# Fitting a minibinder to a RelE/ParE family toxin

A protein surface that mixes exposed hydrophobic side chains, charged groups and the edge of a β-strand poses several chemical problems at once. A partner must cover the nonpolar atoms while compensating any polar groups that it takes out of water. The target here, a type II toxin-antitoxin system RelE/ParE family toxin from Bacteroidota, presents such a surface to a 91-residue minibinder.

Target sequence: MKNGYKLLWSERALSDLKNIVDYLLENWTEKELKNFARSLDKRLEIISFNPKIFPKTRKRKEIRKSVLTKHTVIYYETSDKVITIITLFDPRQNPNKLKL

Starting binder: MKRVVSLEEAKRRRGNLRIEVDIERTEEFAPEVRAAASRHGLIGFSPRTAILFLLIMLLPGELEEPISLGDFRLVFVLEGDTVTIYPERRQ

Folding the sequences together gives this model.
Amino acid sequence: MKNGYKLLWSERALSDLKNIVDYLLENWTEKELKNFARSLDKRLEIISFNPKIFPKTRKRKEIRKSVLTKHTVIYYETSDKVITIITLFDPRQNPNKLKL
Amino acid sequence: MKRVVSLEEAKRRRGNLRIEVDIERTEEFAPEVRAAASRHGLIGFSPRTAILFLLIMLLPGELEEPISLGDFRLVFVLEGDTVTIYPERRQ
Repeated sequence: MKNGYKLLWSERALSDLKNIVDYLLENWTEKELKNFARSLDKRLEIISFNPKIFPKTRKRKEIRKSVLTKHTVIYYETSDKVITIITLFDPRQNPNKLKL
Repeated sequence: MKRVVSLEEAKRRRGNLRIEVDIERTEEFAPEVRAAASRHGLIGFSPRTAILFLLIMLLPGELEEPISLGDFRLVFVLEGDTVTIYPERRQ
């Protein structure tokens, strides 16, 4: 209860993260990658200690979303002491690609 | 039941896997993990995030050989549908 929640990554979320990192490495500078990583780190810490701080989605009651950047929304699921990162979604994609 | 698996075996298990970084074990190797990440352009990451990024460079297998971890290797422990990852001193 007083420790942060255990944080798990789905395979989909890791693939999404890889795609983001590959894009940043190929098309942007080291500074932009560093900024993204710092933002992600801070956000995951917030989520792990206060998982209900961000709003639920309308699709599933246990799934919440946190806007990290204009190109990255973190969708995560909460359960007993466990948080699962479901996807890192680019909101400019077809919303049908967002399967929760 | 926990068992150590190879990177190749972890990569072959698709769907429904959950991936966790062992934070405590990773913090024991923080300087080494940061150094490895920086050699691959990943500067300013926490050790936990650096491990995740080093892992995604190894998954899906396209860059397996070009990635140098230096003084440590990644260990993968499978239990149920969860793979726990942590660094370990290279022999």

All structures are computed, and the effect of each mutation is inferred from the predicted interface rather than measured.

In the starting model, the binder's first strand runs beside a target strand, with a backbone hydrogen bond between binder Ile19 and target Trp9. The binder's third helix and the loop before it lie across the target's helices. Each mutant is made from, and compared with, the best design so far. Residues belong to the binder unless identified as the target's.

## G44E

Gly44, in the loop before the third helix, only grazes target Arg38. With glutamate here, predicted affinity is about the same, and the starting design is retained. Glu44 forms a salt bridge with target Lys34, but such a pair may gain little over the interactions both charges already have with water.

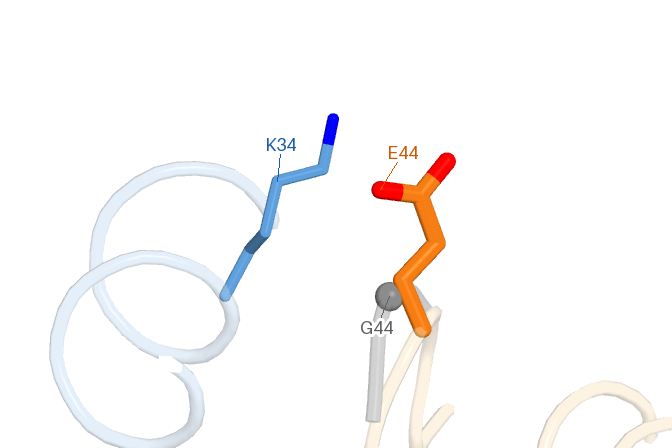
G44E beside target Lys34, with the old side chain in gray, the new one in orange and the target residue in blue. Dashes in these pictures mark polar contacts in a single prediction; only those that persist from model to model count as bonds in the text.

## F53L

Phe53 projects from the third helix into a hydrophobic patch formed by target Leu17, Val21, Phe36, Ala37 and Leu40. The leucine mutant is predicted to bind far better and becomes the best design so far.

Leu53 reaches only target Leu17 and Val21, but the surrounding interface adjusts. Phe45 gains contact with target Phe36, and the backbones of Asn16 and binder Leu17 form hydrogen bonds to target Glu11, although Ile56 and Pro60 give up some packing. The rigid ring probably crowds this site, whereas leucine stays nonpolar and lets its neighbors settle.

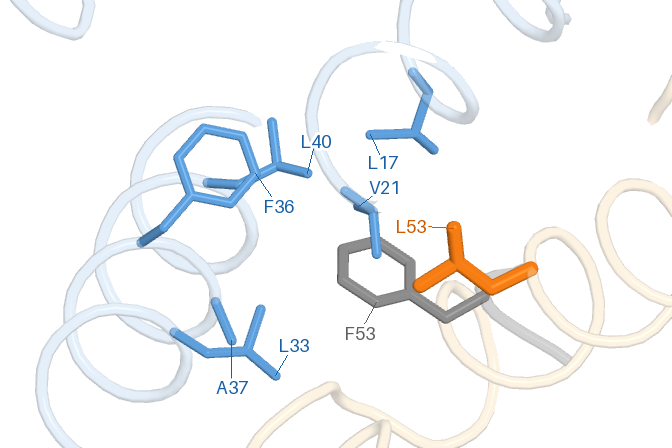
F53L among target Leu17, Val21, Leu33, Phe36, Ala37 and Leu40.

## G15P/E20V

The backbone of loop residue Gly15 hydrogen-bonds to target Glu11, while Glu20, on the first strand, lies against target Lys6 and Leu8. The pair is expected neither to help nor to hurt and is not kept. Val20 touches the same residues as glutamate, but the hydrogen bonds from positions 15 to 17 disappear, which suggests that they are dispensable.

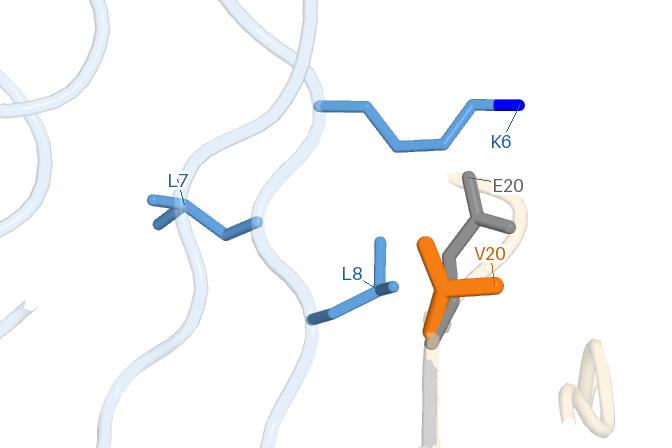
E20V next to target Lys6, Leu7 and Leu8.

## N16L/E20D

Asn16 makes a backbone hydrogen bond to target Glu11, and Glu20 rests on target Lys6 and Leu8. Predicted affinity hardly moves, so the F53L design stands. Asp20 adds a salt bridge with target Lys6, while the loop loses much of its contact with target Glu11. These effects may be small, or they may cancel.

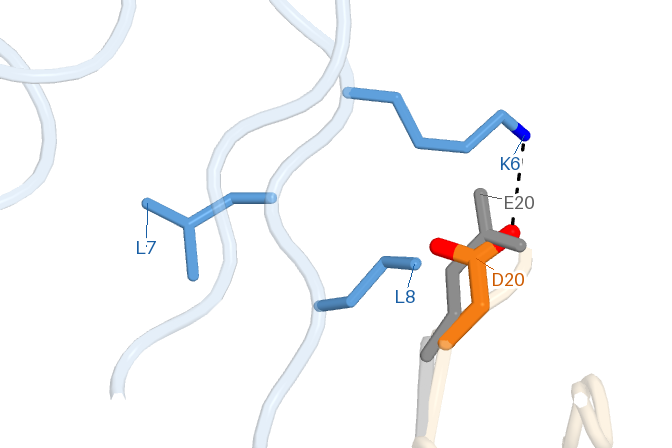
E20D alongside target Lys6, Leu7 and Leu8.

## F45V/L53K

Loop residue Phe45 covers target Leu33, Phe36 and Ala37, and Leu53 meets target Leu17 and Val21. This mutant is predicted to bind far worse and is discarded. The model cannot place it reliably, so its contacts are unknown. Valine removes much of a nonpolar surface and lysine brings a charge to a hydrophobic patch; either or both could be responsible.

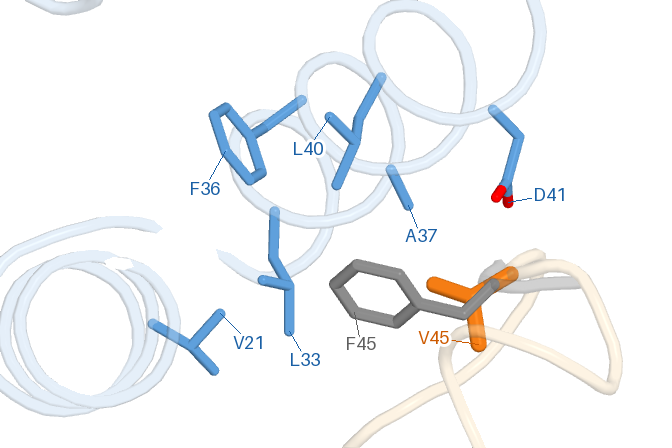
F45V laid onto the earlier design's pose, near target Val21, Leu33, Phe36 and Ala37.

## T49I/L52Y

On the third helix, Thr49 hydrogen-bonds to target Asp41, and Leu52 contacts target Trp9 and Leu14. Together the mutations are predicted to impair binding, and neither is kept. Tyr52 retains leucine's partners, but Ile49 makes only glancing contacts and has no hydroxyl to offer the aspartate. The lost hydrogen bond is a plausible cause, though the bulk of tyrosine may contribute.

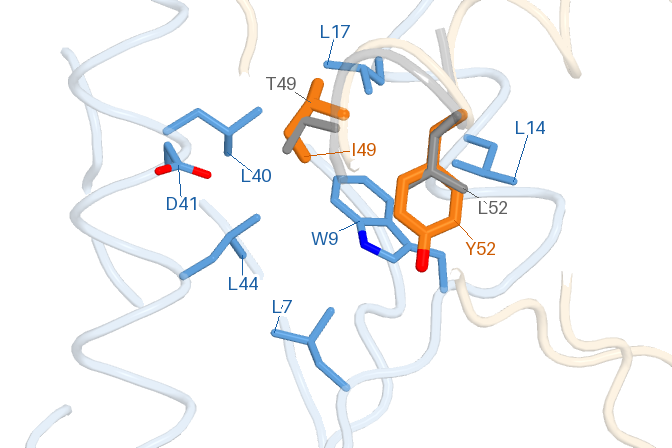
T49I/L52Y with target Trp9, Leu14, Leu17, Asp41 and Leu44.

## S46N/I56Y

Loop residue Ser46 hydrogen-bonds to target Asp41 through both backbone and side chain, and Ile56, on the third helix, touches target Leu14 and Lys18. Predicted binding is essentially unchanged, and the mutant is set aside. Asn46 loses the side-chain bond but keeps the backbone one, which may suffice. Tyr56 extends to target Ser15, apparently finding room for its ring.

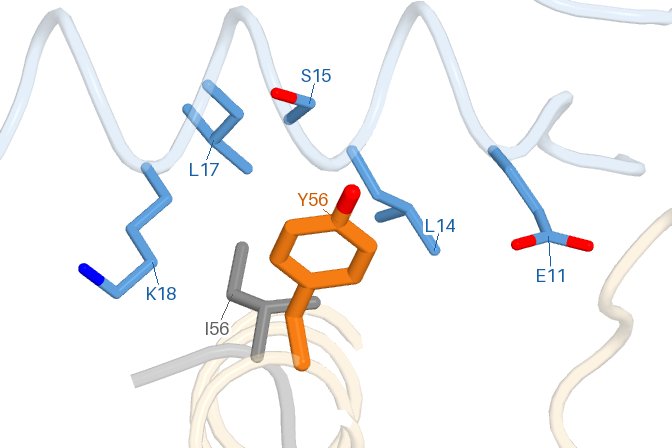
I56Y facing target Leu14, Ser15 and Lys18.

## I43W/F45Y

In the same loop, Ile43 leans on target Lys34, and Phe45 on target Leu33, Phe36 and Ala37. Predicted affinity decreases, so both mutations are dropped. Trp43 adds contact with target Glu30, but Tyr45 retains only target Ala37. A hydroxyl is costly to bury without a partner and may displace the ring, although an effect of the tryptophan cannot be excluded.

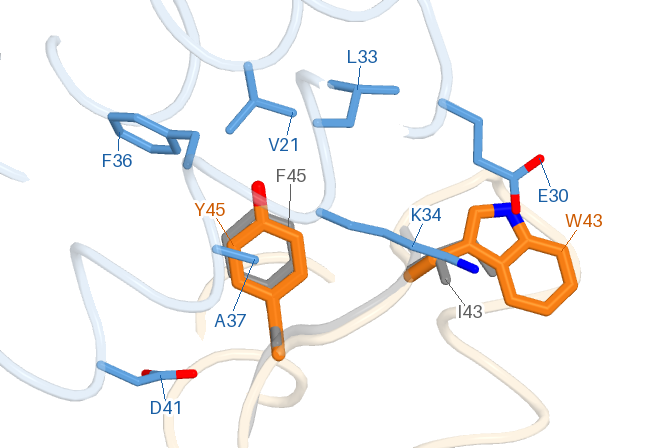
I43W/F45Y near target Glu30, Leu33, Lys34, Phe36 and Ala37.

## I19V/I43V

Ile19 pairs with the backbone of target Trp9 and touches target Leu14, while Ile43 meets target Lys34. Shortening both makes no appreciable difference to predicted affinity, and the isoleucines stay. The valines preserve these contacts, and Val43 also reaches target Glu30. The tolerance makes sense, since strand pairing uses main-chain atoms and valine suits strands well.

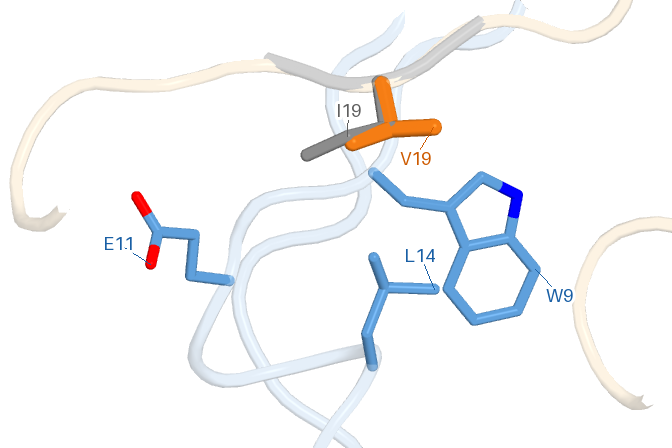
I19V beside target Trp9, Glu11 and Leu14.

## R13N

Arg13, on the first helix, has only marginal contact with target Glu11. The mutant is predicted to bind about equally well and is not adopted. Asn13 is similarly peripheral, so neither side chain seems to contribute much.

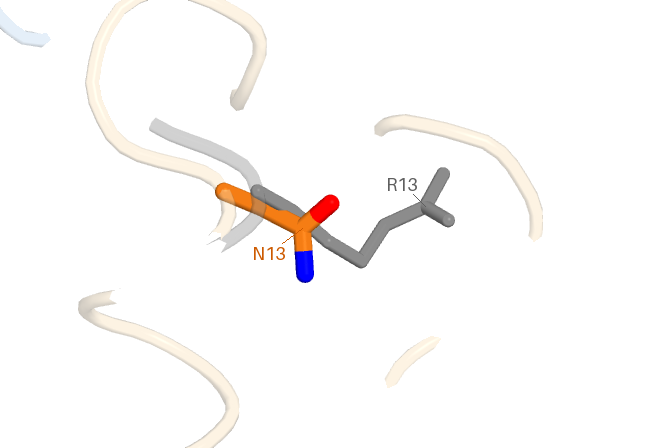
R13N, with no target residue close enough to be drawn.

## L17R/I56W

Binder Leu17 lies against target Glu11 and hydrogen-bonds to it through the backbone; Ile56 contacts target Leu14 and Lys18. The combination is expected to have little effect and is not carried forward. Arg17 still touches the glutamate but forms no salt bridge, and the backbone bonds from positions 16 and 17 are lost. Trp56 adds target Ser15, again suggesting space for a large side chain.

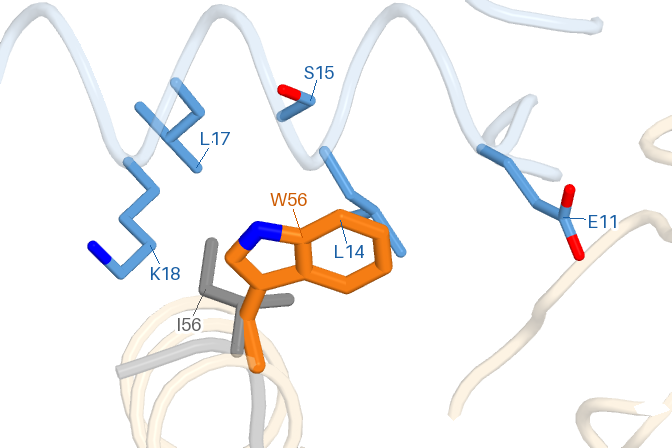
I56W with target Glu11, Leu14, Ser15 and Lys18.

## L53F/T82V

Leu53 sits against target Leu17 and Val21, and Thr82, on the third strand, brushes target Leu8. These mutations are expected to hurt and are rejected. Val82 makes fuller contact with target Leu8 and Phe53 reaches target Leu40, but the loop gives up packing at Ile43, Phe45 and Ser46. Although two positions change, the result agrees with the single F53L mutant: a ring at 53 appears to keep Phe45 from target Phe36.

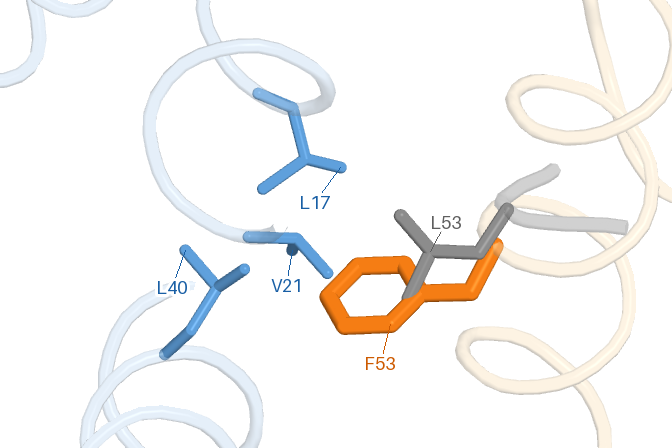
L53F against target Leu17, Val21 and Leu40.

## I56Q/P60E

Ile56 touches target Leu14 and Lys18, while Pro60, farther along the third helix, has no consistent partner. The pair is predicted to improve binding, and this mutant becomes the best design so far.

Gln56 contacts target Leu14, Ser15 and Lys18. Glu60 forms a salt bridge with that lysine, despite lying near the like charge of target Asp22. Elsewhere, Ile19, Phe45 and Leu53 gain contact with target Glu11, Val21 and Lys18, respectively. The charge pair, a polar neighbor for the lysine and the removal of a helical proline could all contribute, and neither mutation is tested alone.

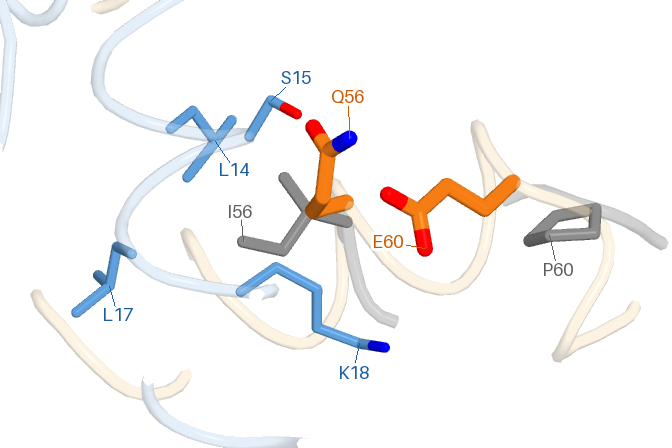
I56Q/P60E beside target Leu14, Ser15, Leu17 and Lys18.

## H40S

His40, on the second helix, just skims target Leu25. Serine leaves predicted affinity about where it was, and histidine is retained. The smaller side chain likewise makes little contact, consistent with a position on the rim of the interface.

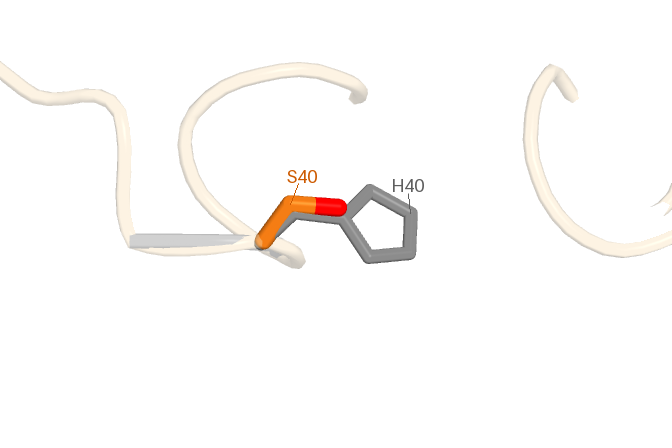
H40S, with no target residue near enough to appear.

## H40M

The same histidine, at the fringe of target Leu25, now becomes methionine. No real change in binding is predicted, and the best design so far stands. Met40 scarcely reaches the leucine, so its hydrophobic surface probably goes unused.

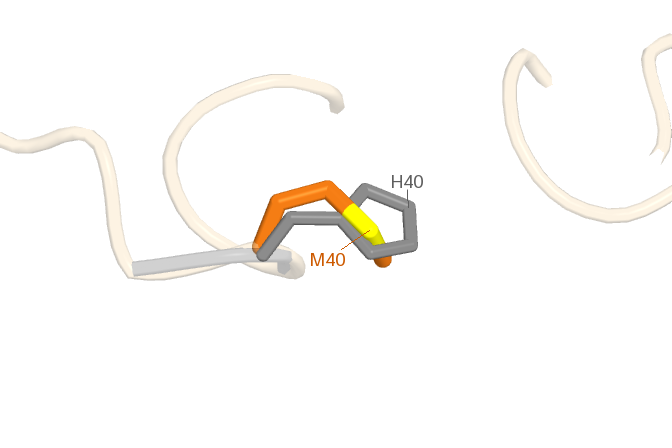
H40M, with no target residue within drawing range.

## F45A/S46D

Phe45 now spans target Val21, Leu33, Phe36 and Ala37, and Ser46 hydrogen-bonds to target Asp41. Predicted affinity decreases sharply, and the mutant is discarded. The binder adopts a different pose, with Ala45 loosely near target Leu14 and Leu17, and Asp46 near target Lys18. Removing the ring and setting one carboxylate against another could each destabilize the original arrangement.

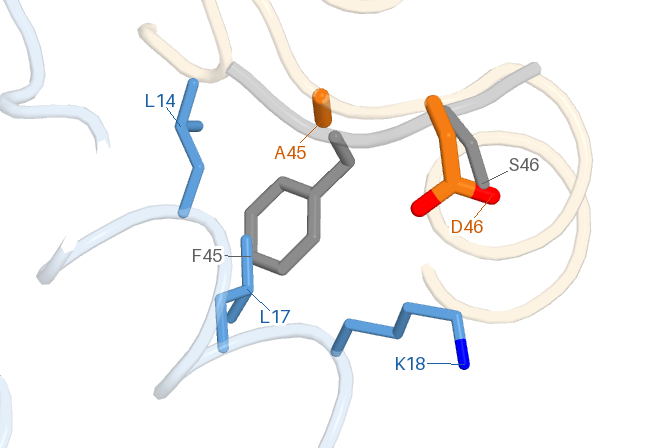
F45A/S46D near target Leu14, Leu17 and Lys18, with the earlier binder laid onto the mutant's pose.

## F45P/M57P

Prolines replace Phe45, which covers the target's hydrophobic patch, and Met57, which contacts target Lys18 from the third helix. The mutant is predicted to bind worse and is not kept. Pro45 touches only target Ala37, and Pro57 hardly meets the lysine. Lost packing is a likely cause, and proline, lacking an amide hydrogen, may also disturb the helix.

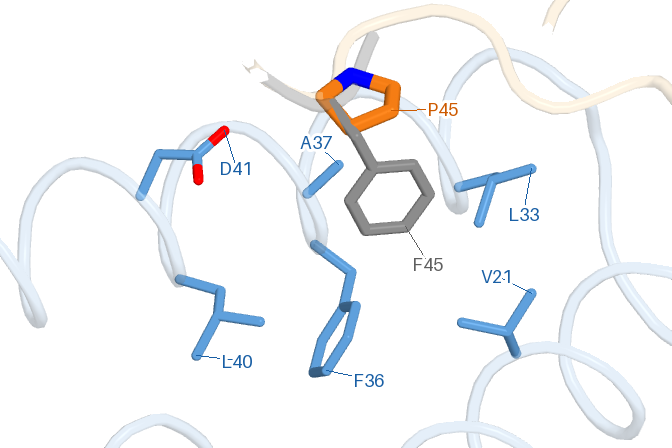
F45P among target Val21, Leu33, Phe36 and Ala37.

## What the target asks of a binder

The best design overall is F53L/I56Q/P60E, which is predicted to bind far better than the starting design.

Final sequence: MKRVVSLEEAKRRRGNLRIEVDIERTEEFAPEVRAAASRHGLIGFSPRTAILLLLQMLLEGELEEPISLGDFRLVFVLEGDTVTIYPERRQ

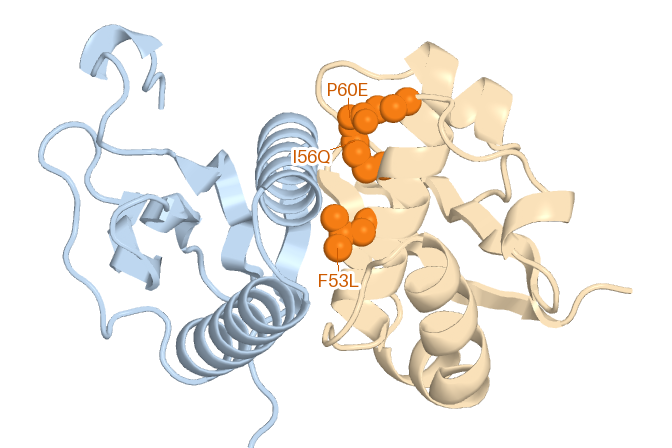
The final complex, with the target in pale blue, the binder in pale orange and the F53L/I56Q/P60E side chains as orange spheres.

The predictions favor a hydrophobic center in which fit matters more than size. Phe45 covers target Val21, Leu33, Phe36 and Ala37, while Leu53 meets target Leu17 and Val21. Leucine in place of phenylalanine at 53 is the only gain traced to a single mutation. Every mutant lacking Phe45 is predicted to bind worse, though each also carries a second mutation.

Around this center, the favored design matches the target's polar groups. Ser46 and Thr49 offer hydroxyls to target Asp41, and isoleucine or valine at 19 pairs its backbone with target Trp9. Gln56 and Glu60 are favored together beside target Lys18. Positions 13, 40 and 44 appear indifferent to the substitutions tried, as do 15 to 17 and 20 within their double mutants.

The predictions argue against an aromatic ring at 53. With less certainty, because the mutations come in pairs, they also disfavor a charge at 53, a smaller or hydroxylated residue at 45, an acid at 46, a nonpolar residue at 49 and proline at 57.